The target is an SRCR domain-containing protein from Urocitellus parryii.

Target sequence: WVQITMCWVWGLLSSYQGVSGGAAAFSDKENRCAGRVEILHQHSWGTVCDFSWDLNDAHVVCRQMGCGEALNAVHEALFGEGSGPIWLDDLKCTGKESHVWNCPSLGWGQHHCTHKMDAGAICSGMASEFPTVLENEKF

Starting antibody Fv, with heavy chain (HC) and light chain (LC) each numbered sequentially: VH: EVQLQQSGTVLARPGASVKMSCEASGYSYLVDTIHWLKKRPGQGLEWIGTIIPFLGRTSYNQRFKGKAKLTAVTSTSTAYMELSSLTNEDSAVYYCTREFYLNGKREKKVYWGQGTTLTVSS VL: DIQMTQTTSSLSASLGDRVTISCRASQDISLFLTWYQQKPDGTVKLLIYYASLLASGVPSRFSGSGSGTDYSLTISNLEQEDVANYFCQQDYDDVLTFGGGTKLEIK

The predicted pose of the binder on its target:
Amino acid sequence: WVQITMCWVWGLLSSYQGVSGGAAAFSDKENRCAGRVEILHQHSWGTVCDFSWDLNDAHVVCRQMGCGEALNAVHEALFGEGSGPIWLDDLKCTGKESHVWNCPSLGWGQHHCTHKMDAGAICSGMASEFPTVLENEKF
Amino acid sequence: EVQLQQSGTVLARPGASVKMSCEASGYSYLVDTIHWLKKRPGQGLEWIGTIIPFLGRTSYNQRFKGKAKLTAVTSTSTAYMELSSLTNEDSAVYYCTREFYLNGKREKKVYWGQGTTLTVSS
Amino acid sequence: DIQMTQTTSSLSASLGDRVTISCRASQDISLFLTWYQQKPDGTVKLLIYYASLLASGVPSRFSGSGSGTDYSLTISNLEQEDVANYFCQQDYDDVLTFGGGTKLEIK
């Protein structure tokens, strides 16, 4: 099977509602529960800076995506550099927020970053996409 | 205590292949980035390539494409580099490095192996 | 490739001194600059990453600064244990490159 999930394709298909921060997505074509974190805000997809990016922040994104809990908070654009705005920087989520943009931050579009600092996440729901191979790694 | 243990000194003939290893102990981490470096006497460090085992992704310095092949076995926390078609220019000390951020923190860790000496002679 | 240059290959200083080691990149590397310490026994330790962020367990007498193409490592209050080779690395582009190193000695 080939199921390619594209962040911007999902936004188009799901009747976009992005007035103030309407969607989040992962950038990985092969896994909808792992990848660079992308946020749709004001009709533009943008990224999240990895400065102070931690597991609590990743938990919020993973749960927001329906992907369970975060297994890893990924730094230094490991999933590749994004483009467009860097929407969120210096996130301080508790891990209980419903949406990542409800966490304290520097404010929309305020950052001191480059796309070489784009944040990513690996969620526990990622294992259900590729169960046997990933479970034999370091788990 | 985190340790990177590289395989021992290798003596090889021109035209042969060698596979050297880099084993991590003292930590277990889901995602790390592993670099391989070459050091010849009187020359600076030269990057050979990088492997990110979790992603199945490798990248190579153009000068080492076809010379080096990087692999890893995550269950044993061991990375490997194979060098083929050896010449005397491949005689060097080879280092592996492993880097990652502590999970849930922006605190970078970088560890170096002790190096593997390769000598290629006829 | 981005060339990394440390023009001073050897530096001699006294205990308690402040020394500065320079590293220049052939193009803007946007703070993606790392400093390593290589002890005489050959072991290598991360000192500074992202130009100025101190690695865990590194004494505060070490600091990094710079931007663009010009970067510096400063060691204040030199101690005997600081005898080492110090080299920089960039990871701004896809090809990692390293400075030639600066050997620090205590006279």

All structures and binding outcomes here are computed predictions, not measurements.

What happens if the first trial combines HC Y101->F, HC K105->F, HC R106->F and LC V95->P? In CDR-H3, Y101 hydrogen-bonds to target E76, K105 grazes target W53 and D54, and R106 forms a salt bridge with target D50. LC V95 has no steady contact.

Predicted affinity increases, and this design becomes the reference. HC F105 lies against target D50, F51, S52 and H75, with backbone hydrogen bonds to W53 and H75, while HC F106 covers target F51 and S52. Aromatic packing probably outweighs the lost polar bonds, though no change is tested alone.

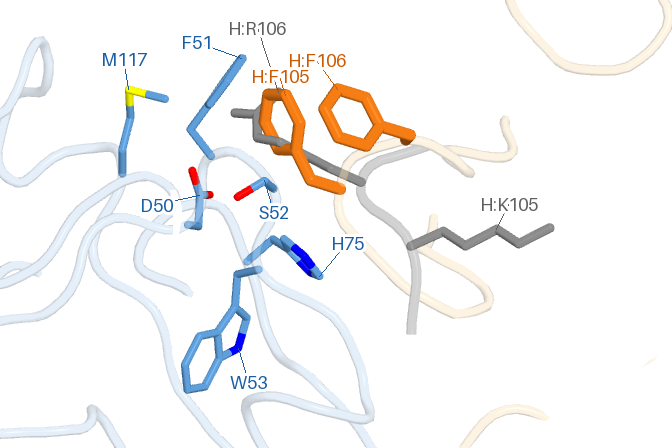
HC R106->F and K105->F near target D50, F51, S52, W53 and H75, with old side chains gray, new ones orange and target residues blue. Each close-up shows one of several predicted models, with close polar atoms joined by dashes; the text goes by what most predictions agree on, which may be fewer bonds.

How does the reference respond to HC L30->I, G104->N, F105->I and F106->L? HC L30, in CDR-H1, touches target L71, N72 and I122, and HC G104 skims the target just ahead of the two rings.

Predicted affinity decreases sharply. The binder shifts, HC I105 keeps only target H75, and HC L106 has no steady partner. Aliphatic side chains may be too small to cover this patch.

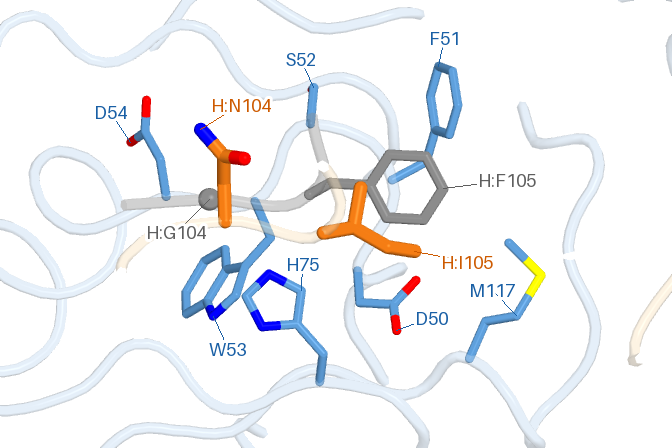
HC F105->I and G104->N beside target F51, W53, D54 and H75.

What about HC L30->I with LC F32->L and LC L53->I? HC L30 has the same partners as before, LC F32 in CDR-L1 rests on target K116 and M117, and LC L53 makes no lasting contact.

Predicted affinity is higher, and the reference takes all three changes. LC L32 keeps target K116, while neither isoleucine touches the target steadily. The contacts do not explain the gain.

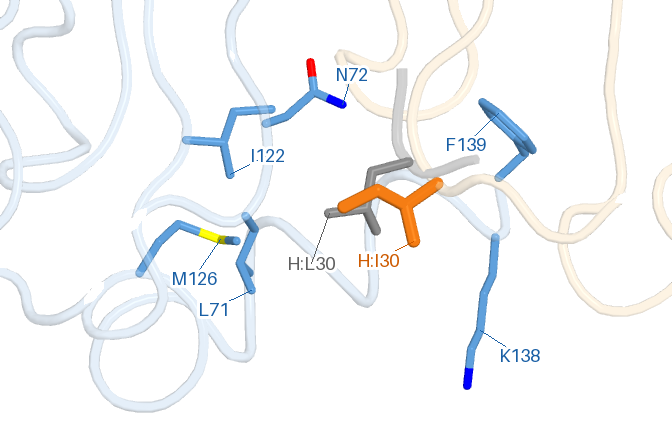
HC L30->I near target L71, N72 and I122.

How do leucines fare in HC I52->L, F105->L and F106->L? HC I52, in CDR-H2, sits on target L78, and the rings share target F51 and S52.

Predicted affinity is much lower. In a shifted pose, HC L52 still meets target L78, but HC L105 disengages and HC L106 slides to target S52, W53 and D54. Losing the rings seems the likelier cause.

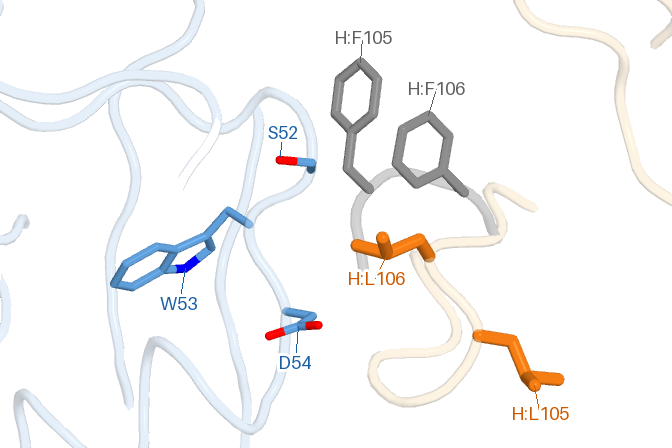
HC F105->L and F106->L by target S52, W53 and D54, with the old binder laid onto the new pose.

What follows from HC I52->K, F101->L and F105->N, plus LC Y50->W? The old residues contact, respectively, target L78, H75 and E76, the stretch from D50 to W53, and F51 and M117.

Predicted affinity decreases steeply, and no reliable pose emerges. With four packing residues altered together, the cause cannot be singled out.

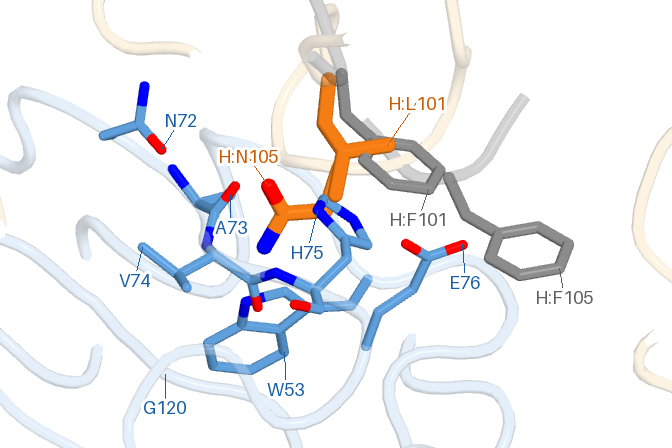
HC F105->N and F101->L near target W53, H75 and E76, with the variant laid onto the reference pose.

Suppose we make HC G56->S, HC R57->S and LC Y50->I? HC G56 brushes target F139, HC R57 hydrogen-bonds to the backbone of target L78, and LC Y50 spans target F51 and M117.

The result is far lower predicted affinity. The pose moves, and none of the new residues holds a contact. The shorter side chains probably cannot reach the old partners.

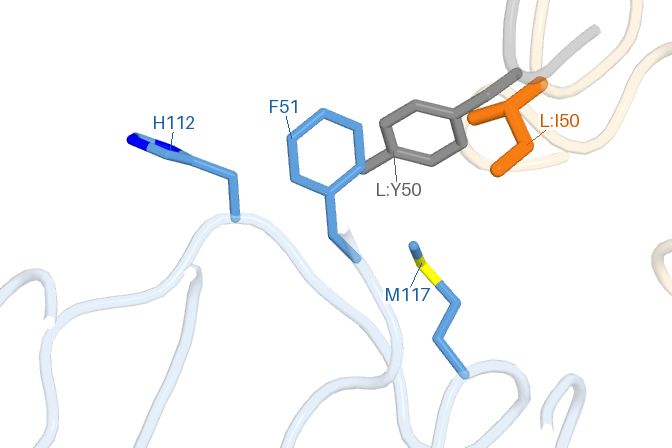
LC Y50->I beside target F51, H112 and M117.

And if LC Y50->I comes with HC T33->W, P53->E and R57->I? Besides the contacts of LC Y50 and HC R57 just described, HC T33 grazes target L78 and HC P53 leans on target F139.

Predicted affinity again decreases greatly, with no dependable pose. The same two anchors are removed, and replacing the proline may also reshape CDR-H2.

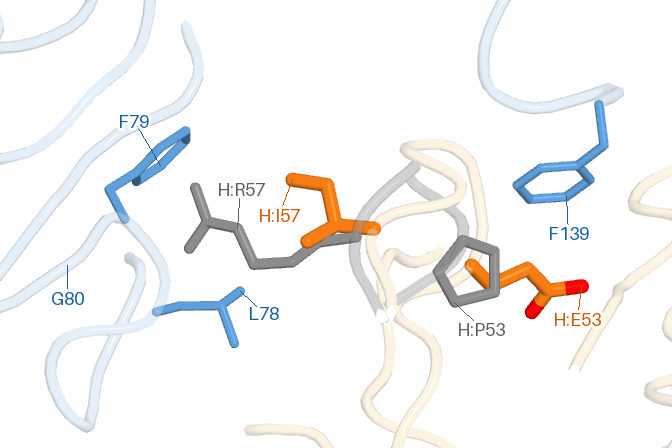
HC R57->I and P53->E near target L78, F79 and F139, with the variant laid onto the reference pose.

What does CDR-H3 do with HC G104->S, F105->K and F106->R? The glycine lies lightly against target W53, D54 and H75, and the rings sit near acidic target D50.

Predicted affinity is far lower. The binder moves, HC S104 bonds to target E137, HC K105 has no steady contact, and HC R106 meets only target S52. Despite its acidic residues, this patch seems to prefer rings to positive charges.

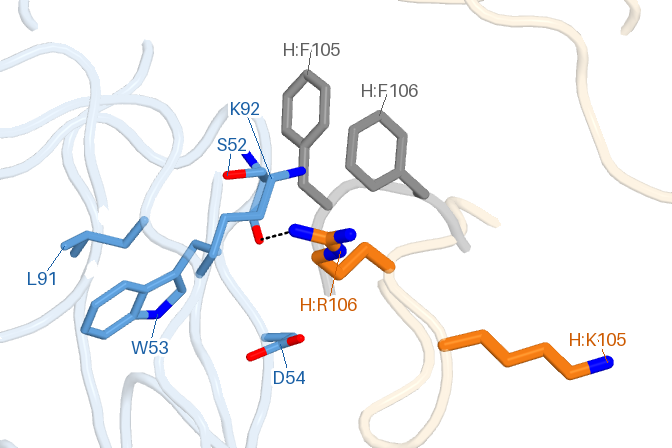
HC F105->K and F106->R by target S52, W53 and D54, with the old binder laid onto the new pose.

Where do HC F54->Y, HC F101->L, LC D91->T and LC Y92->N lead? HC F54 rests on target I122 and M126, and HC F101 on target H75 and E76. In CDR-L3, D91 sits near the like charge of target E76, and Y92 contacts target K116.

They lead to a large decrease in predicted affinity and an uncertain pose. Any relief of charge repulsion is presumably outweighed by disturbing three aromatic contacts.

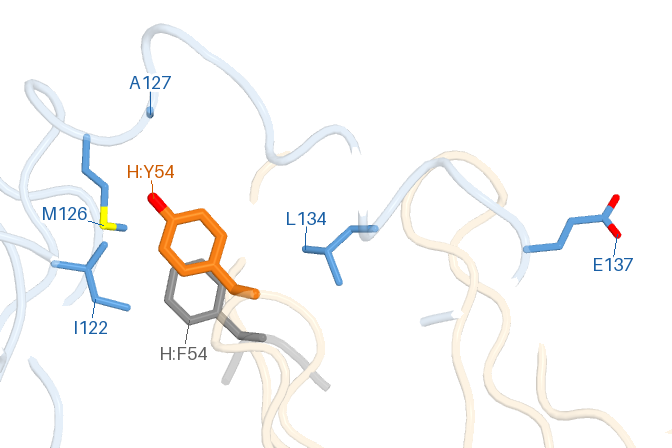
HC F54->Y near target I122, M126 and L134.

What of HC F54->L, L55->F and F101->D, with LC Y92->H? The same three aromatic contacts are involved, along with HC L55, which lies on target L78 and F79.

Predicted affinity is much lower, and the binder finds no convincing placement. An aspartate beside target E76 would likely be repelled, though the other changes may contribute.

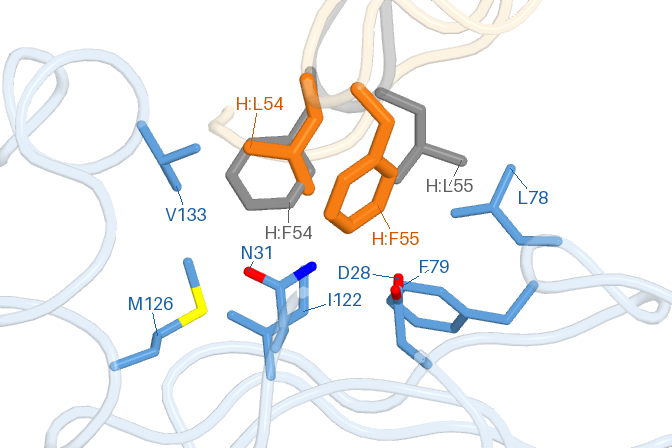
HC L55->F and F54->L near target L78, F79, I122 and M126.

How about HC G56->D, F101->Y, F105->P and F106->D? The glycine just reaches target F139, and the phenylalanines cover target D50 to S52, H75 and E76.

Predicted affinity decreases heavily. HC Y101 regains its hydrogen bond to target E76, but the pose shifts, HC P105 comes away and HC D106 hardly touches. Proline lacks both an aromatic face and a backbone hydrogen donor, which may matter here.

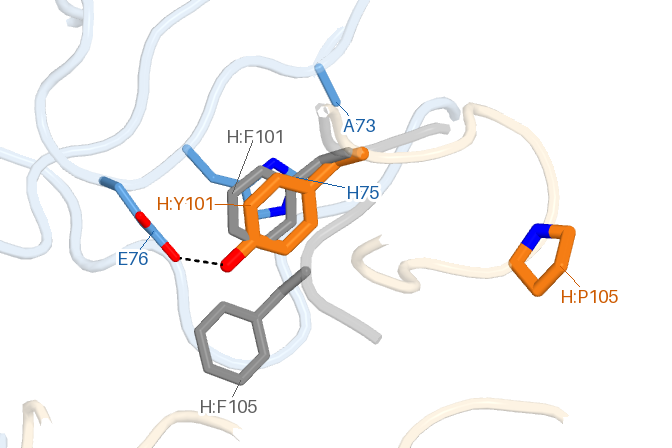
HC F105->P and F101->Y by target A73, H75 and E76, with the old binder laid onto the new pose.

What comes of HC P53->I, HC G104->H and LC Y50->T? The proline contacts target F139, the glycine skims target W53, D54 and H75, and the tyrosine bridges target F51 and M117.

Much lower predicted affinity results. The new residues make little or no contact, and as the binder moves, the unchanged HC F105 loses target D50 and F51. Its grip may depend on the neighboring glycine or on LC Y50.

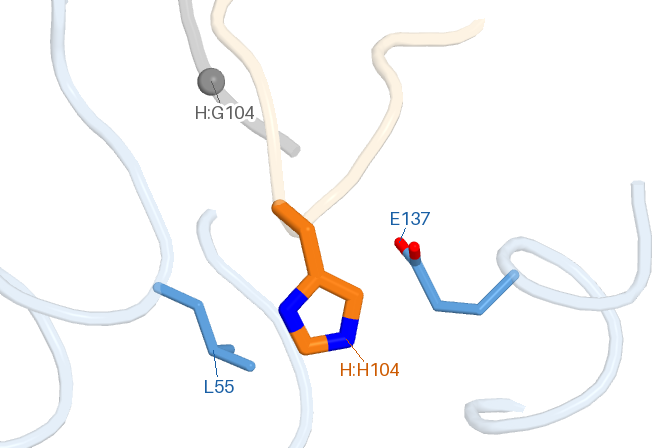
HC G104->H near target L55 and E137, with the old binder laid onto the new pose.

Now what if we try HC L55->K, G104->V and F106->L? HC L55 touches target L78 and F79, HC G104 makes its glancing contacts, and HC F106 lies on target F51 and S52.

Predicted affinity decreases by a wide margin. HC K55 gains a salt bridge with target D28, but the pose shifts and HC L106 keeps only target S52. One new charge pair apparently cannot repay the lost packing.

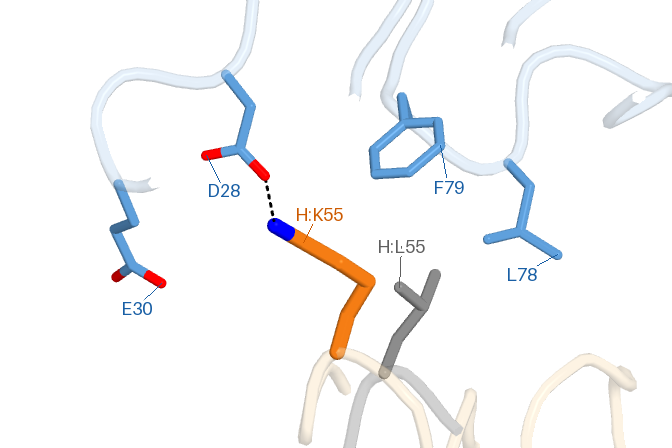
HC L55->K among target D28, E30, L78 and F79.

What is the effect of HC I52->Y, HC F54->R and LC L32->M? These residues currently meet target L78, I122 and M126, and K116, respectively.

Predicted affinity is far lower, without a trustworthy pose. Arginine probably suits the hydrophobic patch poorly, and tyrosine may crowd target L78.

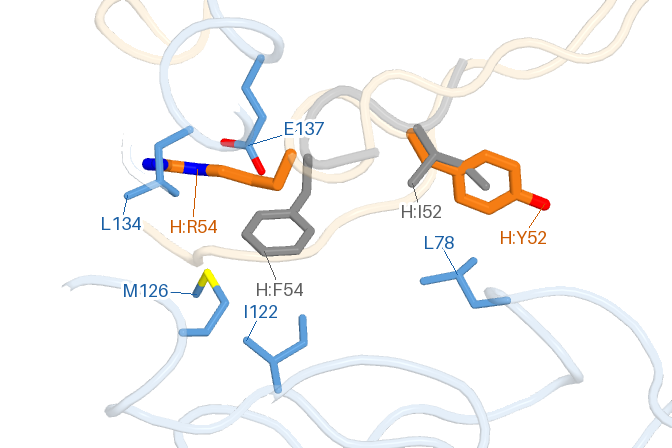
HC F54->R and I52->Y near target L78, I122 and M126, with the variant laid onto the reference pose.

How does HC L55->K fare alongside LC Y50->F and LC D93->F? The leucine contacts target L78 and F79, the tyrosine target F51 and M117, and the aspartate forms a salt bridge with target K116.

Predicted affinity decreases greatly, and no pose is well defined. Adding charge at a hydrophobic contact while removing a charge pair could explain it.

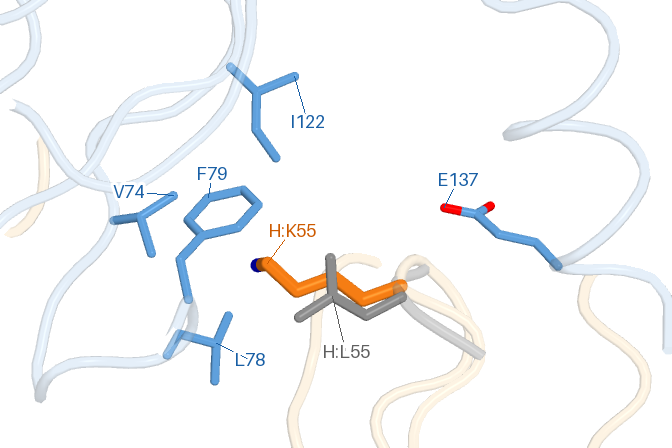
HC L55->K near target V74, L78 and F79, with the variant laid onto the reference pose.

What do HC F101->Y, HC F105->L and LC L32->Q bring? HC F101 sits on target H75 and E76, HC F105 reaches from target D50 to H75, and LC L32 touches target K116.

Predicted affinity is much lower. HC Y101 hydrogen-bonds to target E76 and LC Q32 to target T114, yet the binder shifts and HC L105 merely brushes target D54. Even with HC F106 retained, the ring at HC 105 appears hard to replace.

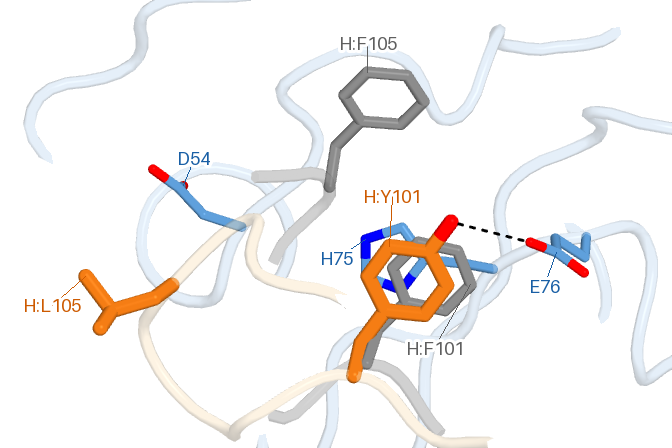
HC F105->L and F101->Y by target D54, H75 and E76, with the old binder laid onto the new pose.

What happens with HC E99->I, F100->N and E107->N? All lie in CDR-H3, where E99 is close to the like charge of target E76 and the other two have no steady contact.

Predicted affinity increases, making this the reference. HC I99 only grazes target E76, and neither asparagine engages the target. HC V31 gains target V74 and HC N103 bonds to the backbone of target A73, while LC Y92 leaves target K116. Reduced repulsion is a plausible reason, though the changes are not separated.

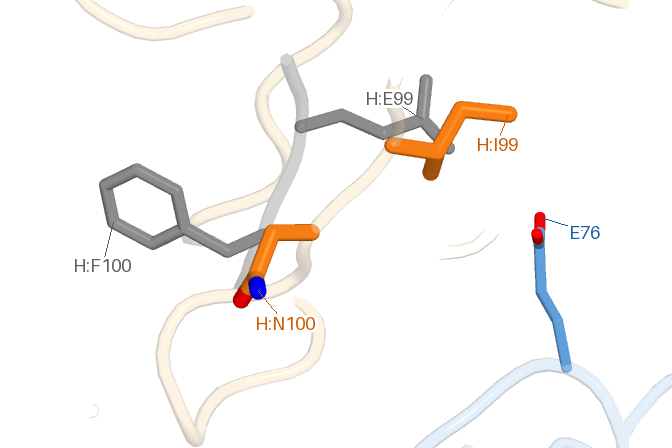
HC E99->I and F100->N near target E76.

This is the best design overall, with far higher predicted affinity than the start and a confidently modelled interface. It carries forward the changes from trials 1, 3 and 17.

Final sequence: VH: EVQLQQSGTVLARPGASVKMSCEASGYSYIVDTIHWLKKRPGQGLEWIGTIIPFLGRTSYNQRFKGKAKLTAVTSTSTAYMELSSLTNEDSAVYYCTRINFLNGFFNKKVYWGQGTTLTVSS VL: DIQMTQTTSSLSASLGDRVTISCRASQDISLLLTWYQQKPDGTVKLLIYYASILASGVPSRFSGSGSGTDYSLTISNLEQEDVANYFCQQDYDDPLTFGGGTKLEIK

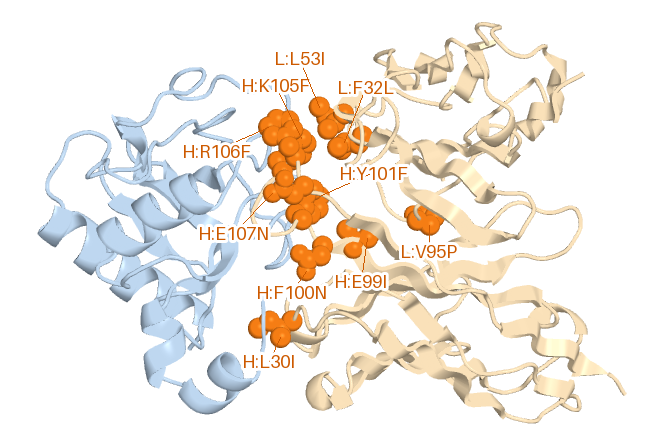
The whole final complex, with the target pale blue, the binder pale orange and side chains that differ from the start as orange spheres.

So what does this target want? The predictions favor phenylalanines at HC 105 and 106 over target F51 and S52, a ring at HC 101 against target H75 and E76, and glycine at HC 104. Near target E76, they favor a neutral HC 99 and the salt bridge from HC K108.

They also favor hydrophobic HC I52, F54 and L55 against target L78, F79 and I122, HC R57 reaching the target backbone, and LC Y50 across target F51 and M117. Since the changes come in groups, these preferences are inferences. The predictions argue against shrinking the contact rings, putting charges on hydrophobic patches, or trading broad packing for an isolated hydrogen bond or salt bridge.